Student: A lone methionine sits among leucines, valines and aromatic residues at this site. What protein is it?

Tutor: A PqqD family protein from Chlorobiaceae, possibly just one domain. Every structure and outcome we discuss is computed, not measured.

Student: The target sequence is: MSYQRSPDALHAEVNGSLILMNVESLAYFEFNDVAKRIWDLLSDGVLSEERIIAILVGEYDVEPERCQTAVATFLKQALEKGFLVKA

The starting nanobody is: QVQLQESGGGLVQAGGSLRLSCAASAALSLFIMVGWYRQAPGKERAAAAAALGDTIFYAADSVKGRFTISRDNAKNTVYLQMNSLKPEDTAVYYCAAKDRYDTSVRYWGQGTQVTVSS

A model of the two together, with the target as the first chain:
């Protein structure tokens, strides 16, 4: 499955926190390092979950299964909160 | 409790301009988000433009470049400059503000009607 940024979502620094917000629903998410990296990867367009995992495993020197879980968790939340859409 | 009051709506011919104002009862620096939403007849209320911190959002390419959100902190006022108006911009325009990102609550004004005639 492939993902892209929602047109209703933006990121900003607010009161020292870096957050993601949907301007229609006001759903929010405070970035951690993994989530911020995924968001940045999607700035250029569409990526599959498999491709995102492959990139992050290469970058973070982390067990693939932990990375897969972290990516899947963020992508699920991001779809539910309207930060990403299926491409 | 924050109060927001919109003004500047009215009837304008297509191609014209309007500037909406939203006077807040509190300093604008207290809000993490200020924005303009609109509800066209028979449609859901939807964002037109918003500022979240220093980041500015415009809802669609057809709005971007025609609408500009701004604020005057000294007057506690948020503006929406609307240029090159089209009949499809006809809607009630609402000012909204949010003081915290970790709640779904936002403050709303009562709305101001904008009508664009052909």
């Amino acid at each position: 499955m492939s993902y892209q940024r929602s047109p209703d979502a933006l990121h900003a620094e607010v009161n020292g926190s870096l957050i993601l917000m949907n301007v229609e629903s006001l759903a929010y998410f405070e970035f951690n390092d993994v989530a911020k990296r995924i968001w940045d990867l999607l700035s250029d367009g569409v990526l599959s979950e498999e491709r995102i995992i492959a990139i992050l495993v290469g970058e973070y020197d982390v067990e693939p299964e932990r990375c897969q879980t972290a990516v899947a968790t963020f992508l699920k939340q991001a779809l539910e909160k309207g930060f990403l859409v299926k491409a | 409790q924050v109060q927001l009051q919109e003004s500047g709506g009215g009837l304008v011919q297509a191609g014209g301009s309007l500037r909406l104002s939203c006077a807040a009862s509190a300093a604008l620096s207290l809000f993490i988000m200020v924005g303009w939403y609109r509800q066209a007849p028979g449609k859901e209320r939807a964002a037109a433009a918003a500022a979240l911190g220093d980041t500015i959002f415009y809802a669609a390419d057809s709005v971007k470049g025609r609408f500009t959100i701004s604020r005057d902190n000294a007057k506690n006022t948020v503006y929406l400059q609307m240029n090159s108006l089209k009949p499809e911009d006809t809607a009630v325009y609402y000012c909204a503000a949010k003081d915290r990102y970790d709640t779904s609550v936002r403050y709303w004004g009562q709305g101001t009607q904008v009508t664009v005639s052909s």

Tutor: Numbering is sequential along each chain, not by an antibody scheme. Changes are always in the binder, and every residue we mention below position 30 is the target's.

Student: Take Ile32Met/Phe57Val/Tyr101Phe. In CDR1, Ile32 rests on target Val14; in CDR2, Phe57 meets Val23; in CDR3, Tyr101 has no steady partner.

Tutor: The modelled interface deteriorates sharply, and no reliable pose emerges. Disturbing two hydrophobic contacts at once may be the cause.

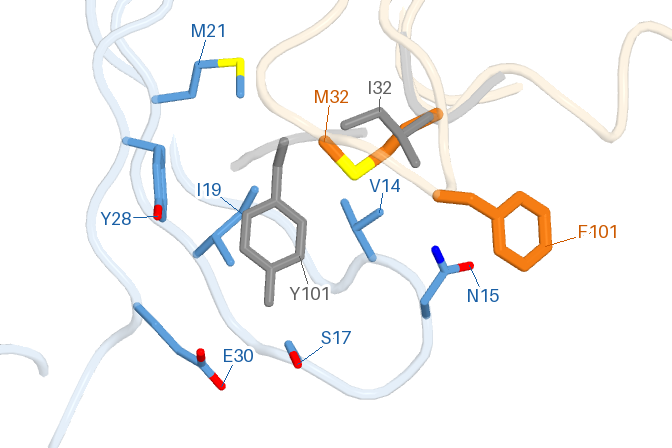
Tyr101Phe and Ile32Met, overlaid on the earlier pose near Val14 and Tyr28, with old side chains gray, new ones orange and target residues blue. Dashes in these pictures mark polar contacts in a single prediction; the description keeps to bonds found in a majority of the models.

Student: And Arg106Trp alone? This CDR3 arginine lies against Leu26.

Tutor: It is predicted to be harmful, leaving the placement uncertain. A rigid double ring may not fit where a flexible chain does.

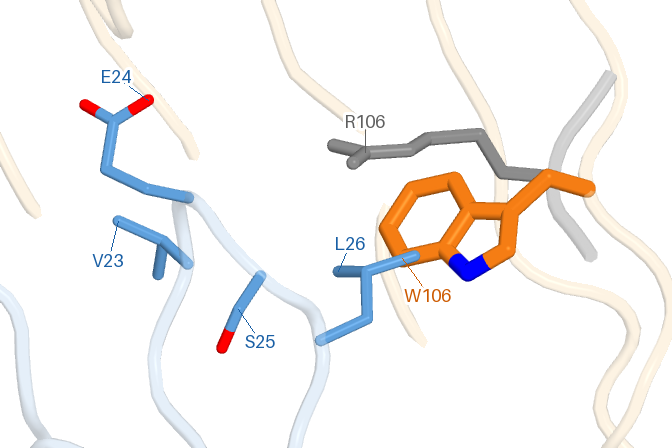
Arg106Trp, overlaid on the earlier pose near Leu26.

Student: What about Gly53Asp/Tyr101His/Arg106Phe? Gly53 in CDR2 grazes Val14, Tyr101 is free, and Arg106 touches Leu26.

Tutor: That is predicted to be harmless, with no real gain, so we keep the start. Asp53 reaches Val14 and Phe106 meets Met21 and Leu26, but binder Ile32 and Lys98 lose contacts, perhaps cancelling the additions. Position 106 can evidently hold a smaller ring.

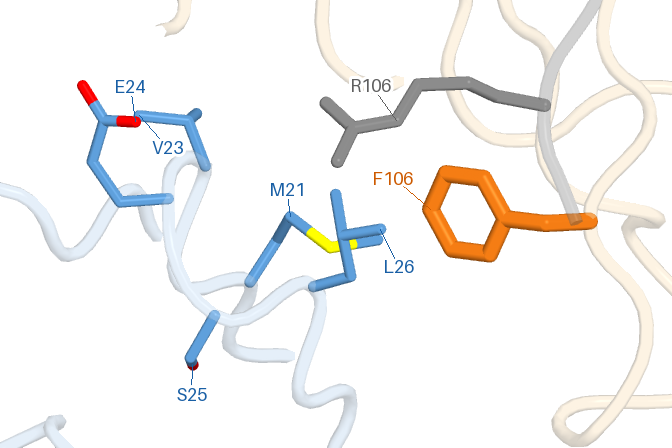
Arg106Phe beside Met21 and Leu26.

Student: Ile32Leu/Thr55Ala/Lys98Phe? Ile32 contacts Val14, CDR2's Thr55 contacts Leu10, and CDR3's Lys98 spans Met21 and Leu26.

Tutor: This design is less likely to bind, by the model, and finds no dependable pose. With three contacts altered together, blame cannot be assigned.

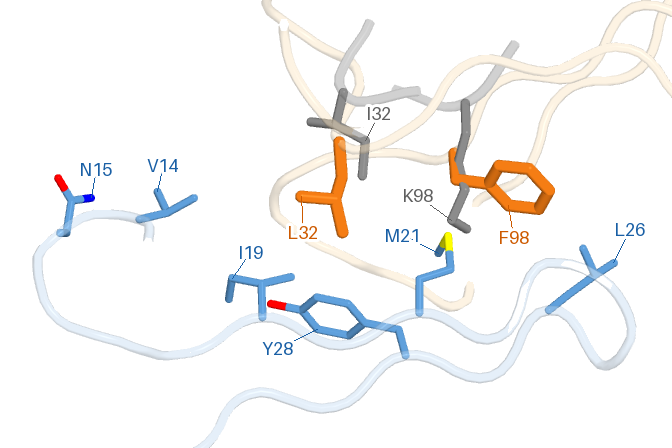
Ile32Leu and Lys98Phe near Val14, Met21 and Leu26.

Student: Ile56Thr changes a CDR2 residue with no steady contact. What happens?

Tutor: The modelled interface improves, making this the working design. The binder shifts, and Thr56 brushes His11 and Ala12. A smaller, polar side chain may suit that strand, though such light contact explains little.

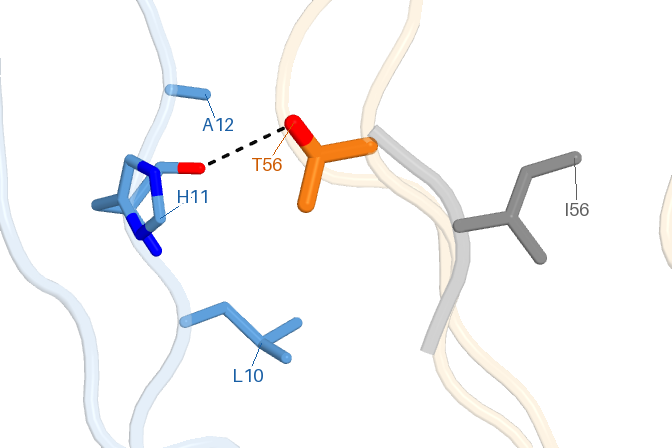
Ile56Thr beside Leu10, His11 and Ala12.

Student: Then Ile32Tyr/Gly53Arg/Arg100Asn? In the shifted pose, none of these, including CDR3's Arg100, holds a steady contact.

Tutor: Together they are predicted to be harmful. The binder moves again, putting Tyr32 on Leu26 and framework Tyr37 in a hydrogen bond with Asp8, while Arg53 and Asn100 find no partner. The new placement may simply fit less well.

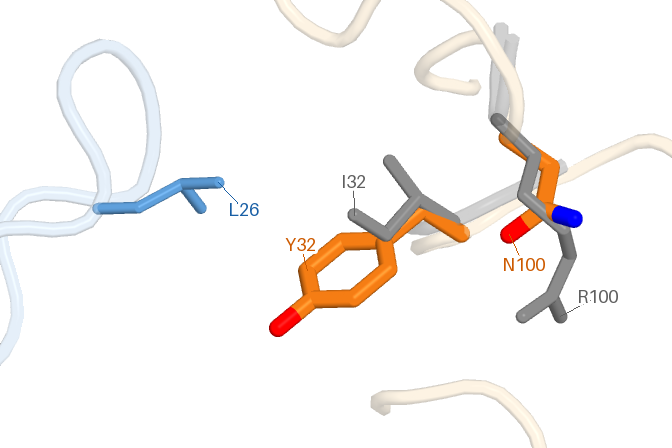
Ile32Tyr and Arg100Asn near Leu26, with the old binder overlaid on the new pose.

Student: How about Met33Ala/Lys98Ala/Thr103Asn? CDR1's Met33 and CDR3's Lys98 both lean on Leu26, while Thr103, also in CDR3, is unengaged.

Tutor: This is more likely to bind, by the model, and becomes the working design. The pose shifts: Ala33 meets Met21, Ala98 meets Tyr28, and Asn103 lies against Tyr28 and hydrogen-bonds to its backbone. Binder Tyr37 gains Glu24 and Leu26. Trimming two long side chains may let the surfaces approach, though the credit is shared.

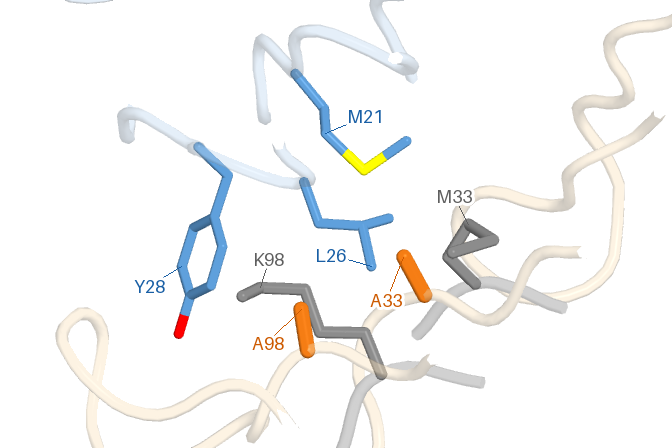
Lys98Ala and Met33Ala near Met21, Leu26 and Tyr28.

Student: Thr56Trp/Ala98Met/Tyr101Phe? Thr56 now sits on Leu10 and Ala12, Ala98 sits on Tyr28, and Tyr101 skims that same tyrosine.

Tutor: It is predicted to be very harmful, with no trustworthy pose. Enlarging two small contact residues could force the surfaces apart.

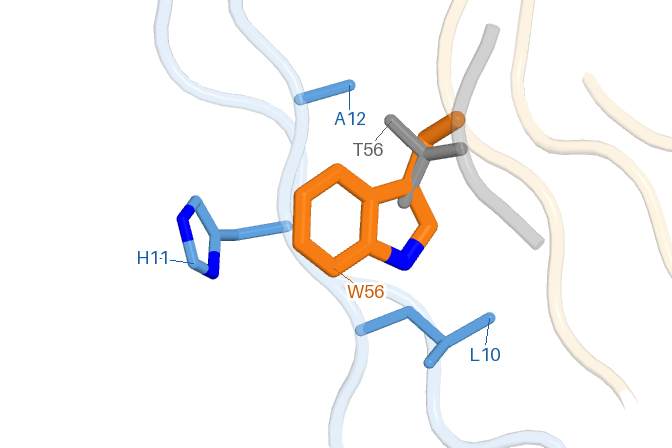
Thr56Trp beside Leu10, His11 and Ala12.

Student: What of Leu52Phe? This CDR2 leucine nestles among Leu10, His11, Ala12, Val14, Ile19 and Met21.

Tutor: The modelled interface deteriorates greatly. Phe52 gains Leu20 but loses His11 and Val14, and binder Thr56 leaves Leu10. The patch is hydrophobic, yet its shape seems to suit a branched chain better than a flat ring.

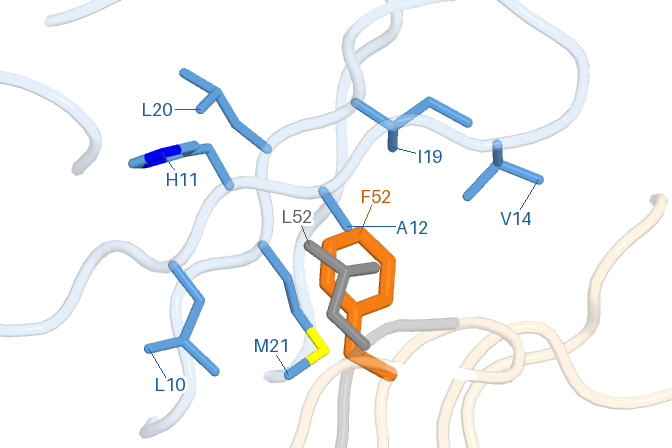
Leu52Phe among Leu10, Ala12, Ile19 and Met21.

Student: Tyr58Met/Ala96Phe/Tyr101Leu? CDR2's Tyr58 covers Leu10 and Val23; in CDR3, Ala96 grazes Leu26 and Tyr101 grazes Tyr28.

Tutor: The design is much less likely to bind, by the model. Met58 keeps both partners and Phe96 presses on Met21 and Leu26, but framework Ala47 loses its backbone hydrogen bond to Glu24. The added bulk may lift the framework off that target loop.

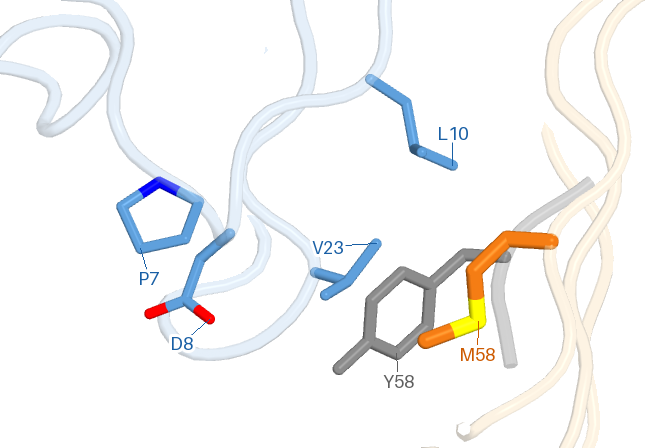
Tyr58Met beside Leu10 and Val23.

Student: And Leu30Arg/Gly53Val/Ala97Ser? Binder Leu30 in CDR1 has no steady partner, Gly53 skims Val14, and CDR3's Ala97 skims Leu26.

Tutor: These are predicted to be helpful and join the working design. Val53 settles on Val14, which binder Ile32 releases along with Ile19. Binder Thr56 hydrogen-bonds to His11's backbone, and Ala98 gains Leu26. Arg30 and Ser97 add no contact, so valine's hydrophobic fit is a plausible, unproven reason.

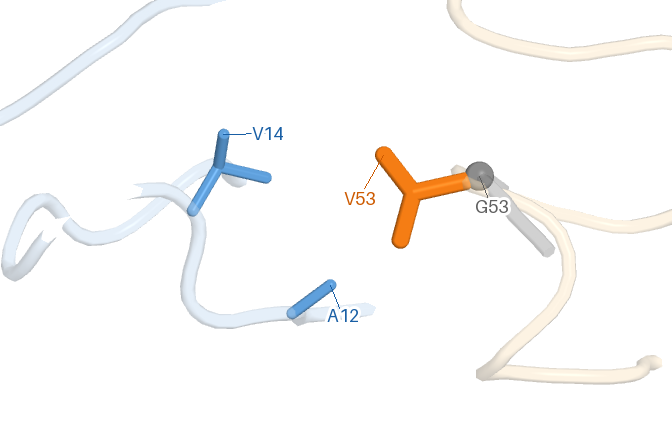
Gly53Val beside Ala12 and Val14.

Student: Ala96Arg/Asp102Leu/Asn103Trp, all in CDR3? Ala96 brushes Leu26, Asp102 brushes Tyr28, and Asn103 bonds to Tyr28's backbone.

Tutor: The modelled interface deteriorates badly. Arg96 reaches Leu26 and Trp103 spreads over target Tyr28, Phe29 and Glu30, but the hydrogen bond disappears and Val53 leaves Val14. Broader contact apparently cannot repay those losses.

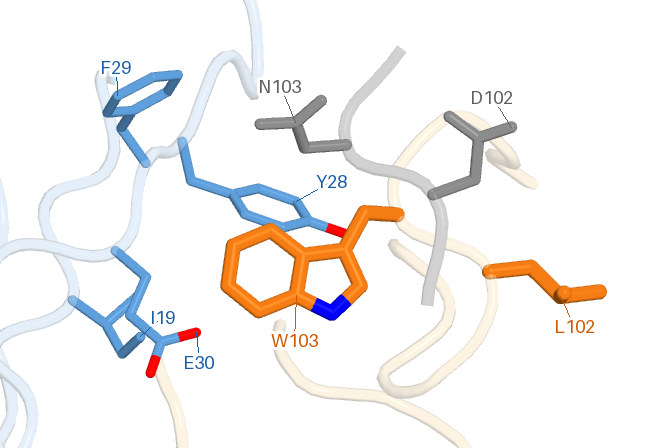
Asn103Trp and Asp102Leu near target Tyr28, Phe29 and Glu30.

Student: Ile32Met/Ala33Trp/Asn103Val? Ile32 now touches Tyr28, as does Asn103, and Ala33 touches Met21.

Tutor: Binding is far less likely, by the model, and the pose is unresolved. Tryptophan may crowd Met21, and valine's side chain cannot hydrogen-bond.

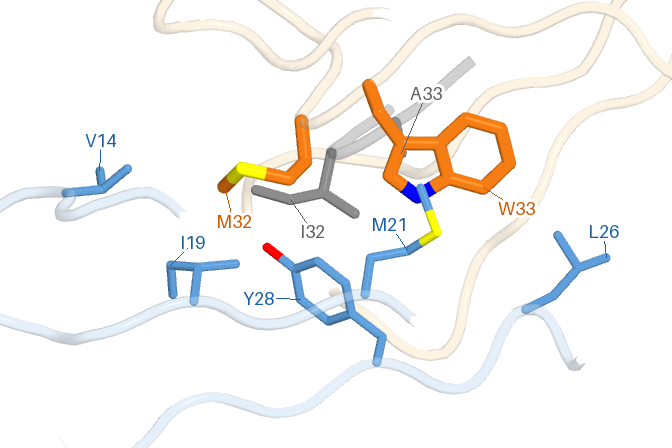
Ala33Trp and Ile32Met near Met21 and Tyr28.

Student: What about Leu52Ile/Val53Tyr/Arg100Trp? Leu52 fills the patch from Leu10 to Met21, Val53 contacts Val14, and Arg100's backbone bonds to Tyr28.

Tutor: The combination is predicted to be strongly harmful. Tyr53 keeps Val14, and Trp100 keeps the bond while adding contact with Tyr28. However, Ile52 misses Ile19 and Ala98 loses Leu26, suggesting a looser core.

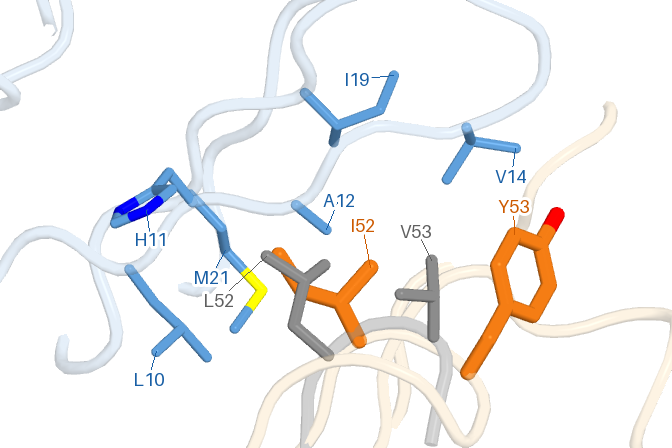
Leu52Ile and Val53Tyr near Val14, Ile19 and Met21.

Student: Ala33Asp/Thr56Val/Tyr58Arg? Ala33 meets Met21, Thr56 touches Leu10 and bonds to His11, and Tyr58 covers Leu10 and Val23.

Tutor: The modelled interface deteriorates severely, with no settled placement. Two charges would face hydrophobic surface, and valine lacks threonine's hydroxyl; any of these could matter.

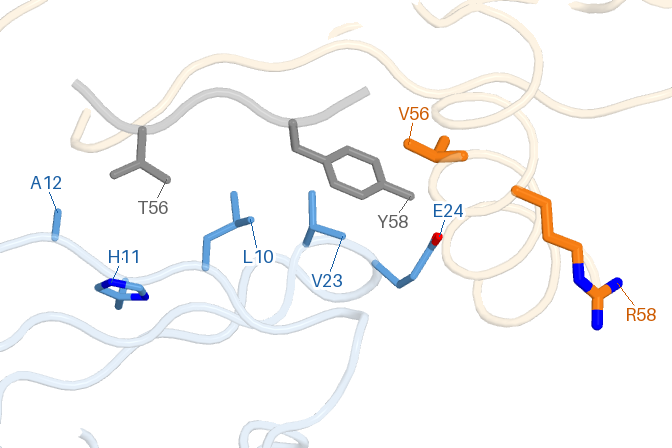
Tyr58Arg and Thr56Val, overlaid on the earlier pose near Leu10, His11 and Val23.

Student: Ile32Phe/Leu52Val/Asn103Tyr? Ile32 and Asn103 both contact Tyr28, and Leu52 reaches from Leu10 to Met21.

Tutor: This is much less likely to bind, by the model, and yields no convincing pose. Valine may underfill the patch while two rings crowd Tyr28.

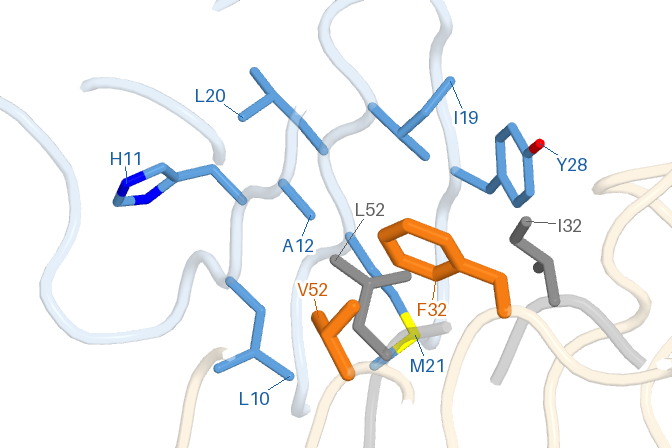
Leu52Val and Ile32Phe near Ile19, Met21 and Tyr28.

Student: And Asn103Leu alone, where asparagine rests on Tyr28 and bonds to its backbone?

Tutor: It is predicted to be very harmful. Leu103 contacts Tyr28 and Phe29, but the bond is gone and Ala98 loses Leu26. Since the two side chains are similar in size, the amide probably makes the difference.

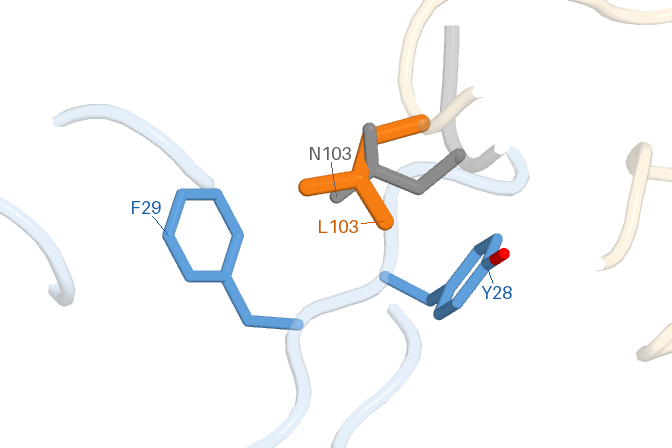
Asn103Leu beside Tyr28 and Phe29.

Student: Ala33Ser/Tyr58Phe/Tyr101Met? Ala33 touches Met21, Tyr58 touches Leu10 and Val23, and Tyr101 skims Tyr28.

Tutor: The modelled interface deteriorates steeply. All three positions keep their partners, though binder Tyr37 loses Glu24 and Ala98 loses Leu26. The contacts hardly explain so large a drop.

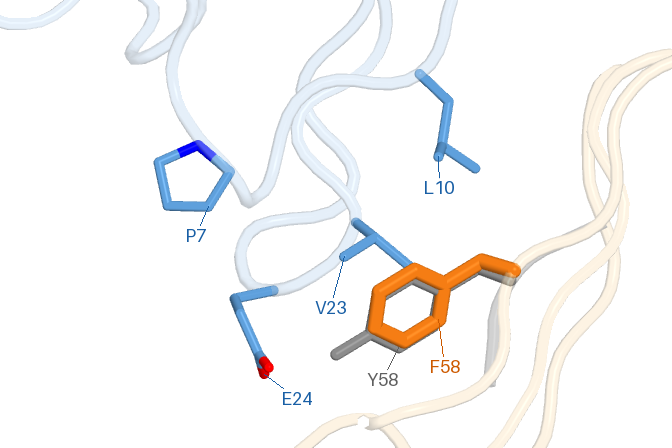
Tyr58Phe beside Leu10 and Val23.

Student: Ala33Glu/Ser97Ala/Asn103Gly? Ala33 sits on Met21, Ser97 grazes Leu26, and Asn103 bonds to Tyr28.

Tutor: That is predicted to be highly harmful, and no credible pose remains. A charge beside Met21 and the missing amide are both suspects.

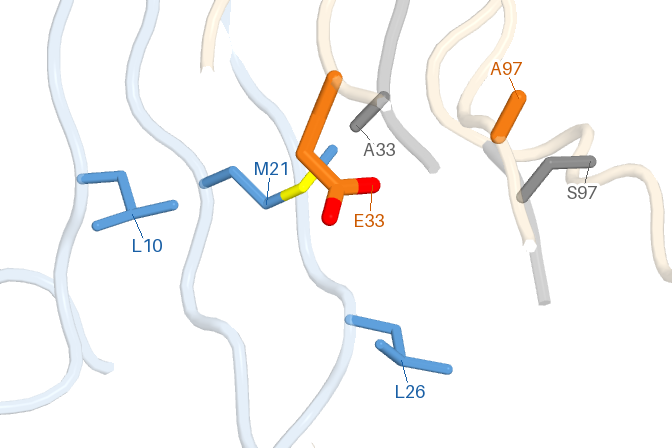
Ala33Glu and Ser97Ala near Met21 and Leu26.

Student: Which design comes out best overall?

Tutor: The working design, Leu30Arg/Met33Ala/Gly53Val/Ile56Thr/Ala97Ser/Lys98Ala/Thr103Asn. It has a confidently modelled interface and is far more likely to bind than the start, by the model.

Its sequence is: QVQLQESGGGLVQAGGSLRLSCAASAALSRFIAVGWYRQAPGKERAAAAAALVDTTFYAADSVKGRFTISRDNAKNTVYLQMNSLKPEDTAVYYCASADRYDNSVRYWGQGTQVTVSS

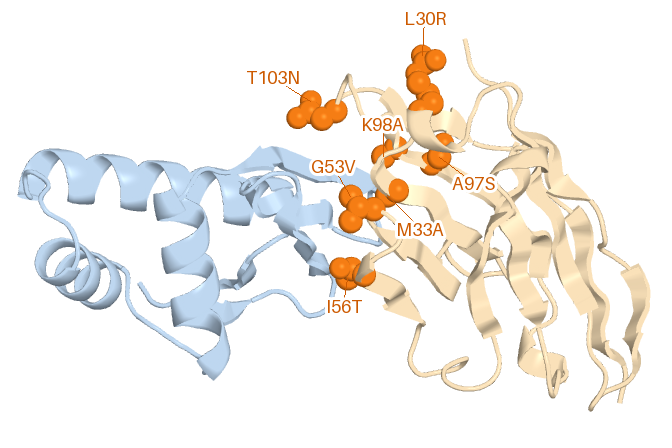
The final complex, with the target pale blue, the binder pale orange and side chains that differ from the start as orange spheres.

Student: So what does this target want from a binder?

Tutor: The predictions favor closely fitted hydrophobic contact edged with hydrogen bonds to the target's backbone. Single changes give the clearest evidence: leucine at 52 for the patch around Ile19 and Met21, threonine at 56 beside His11, and asparagine at 103 against Tyr28.

From combined changes, they favor alanines at 33 and 98, facing Met21, Leu26 and Tyr28, and valine at 53 on Val14. Binder Tyr37, Ala47 and Tyr58 hold the loop at Val23 and Glu24, Arg106 bonds to Leu26's backbone, and Ile32 and the backbone of Asp99 and Arg100 engage Tyr28.

They disfavor phenylalanine at 52, tryptophan at 106, losing the amide at 103 and, less certainly, bulk or charge at 33. A larger side chain that touches more of this target often fits it worse.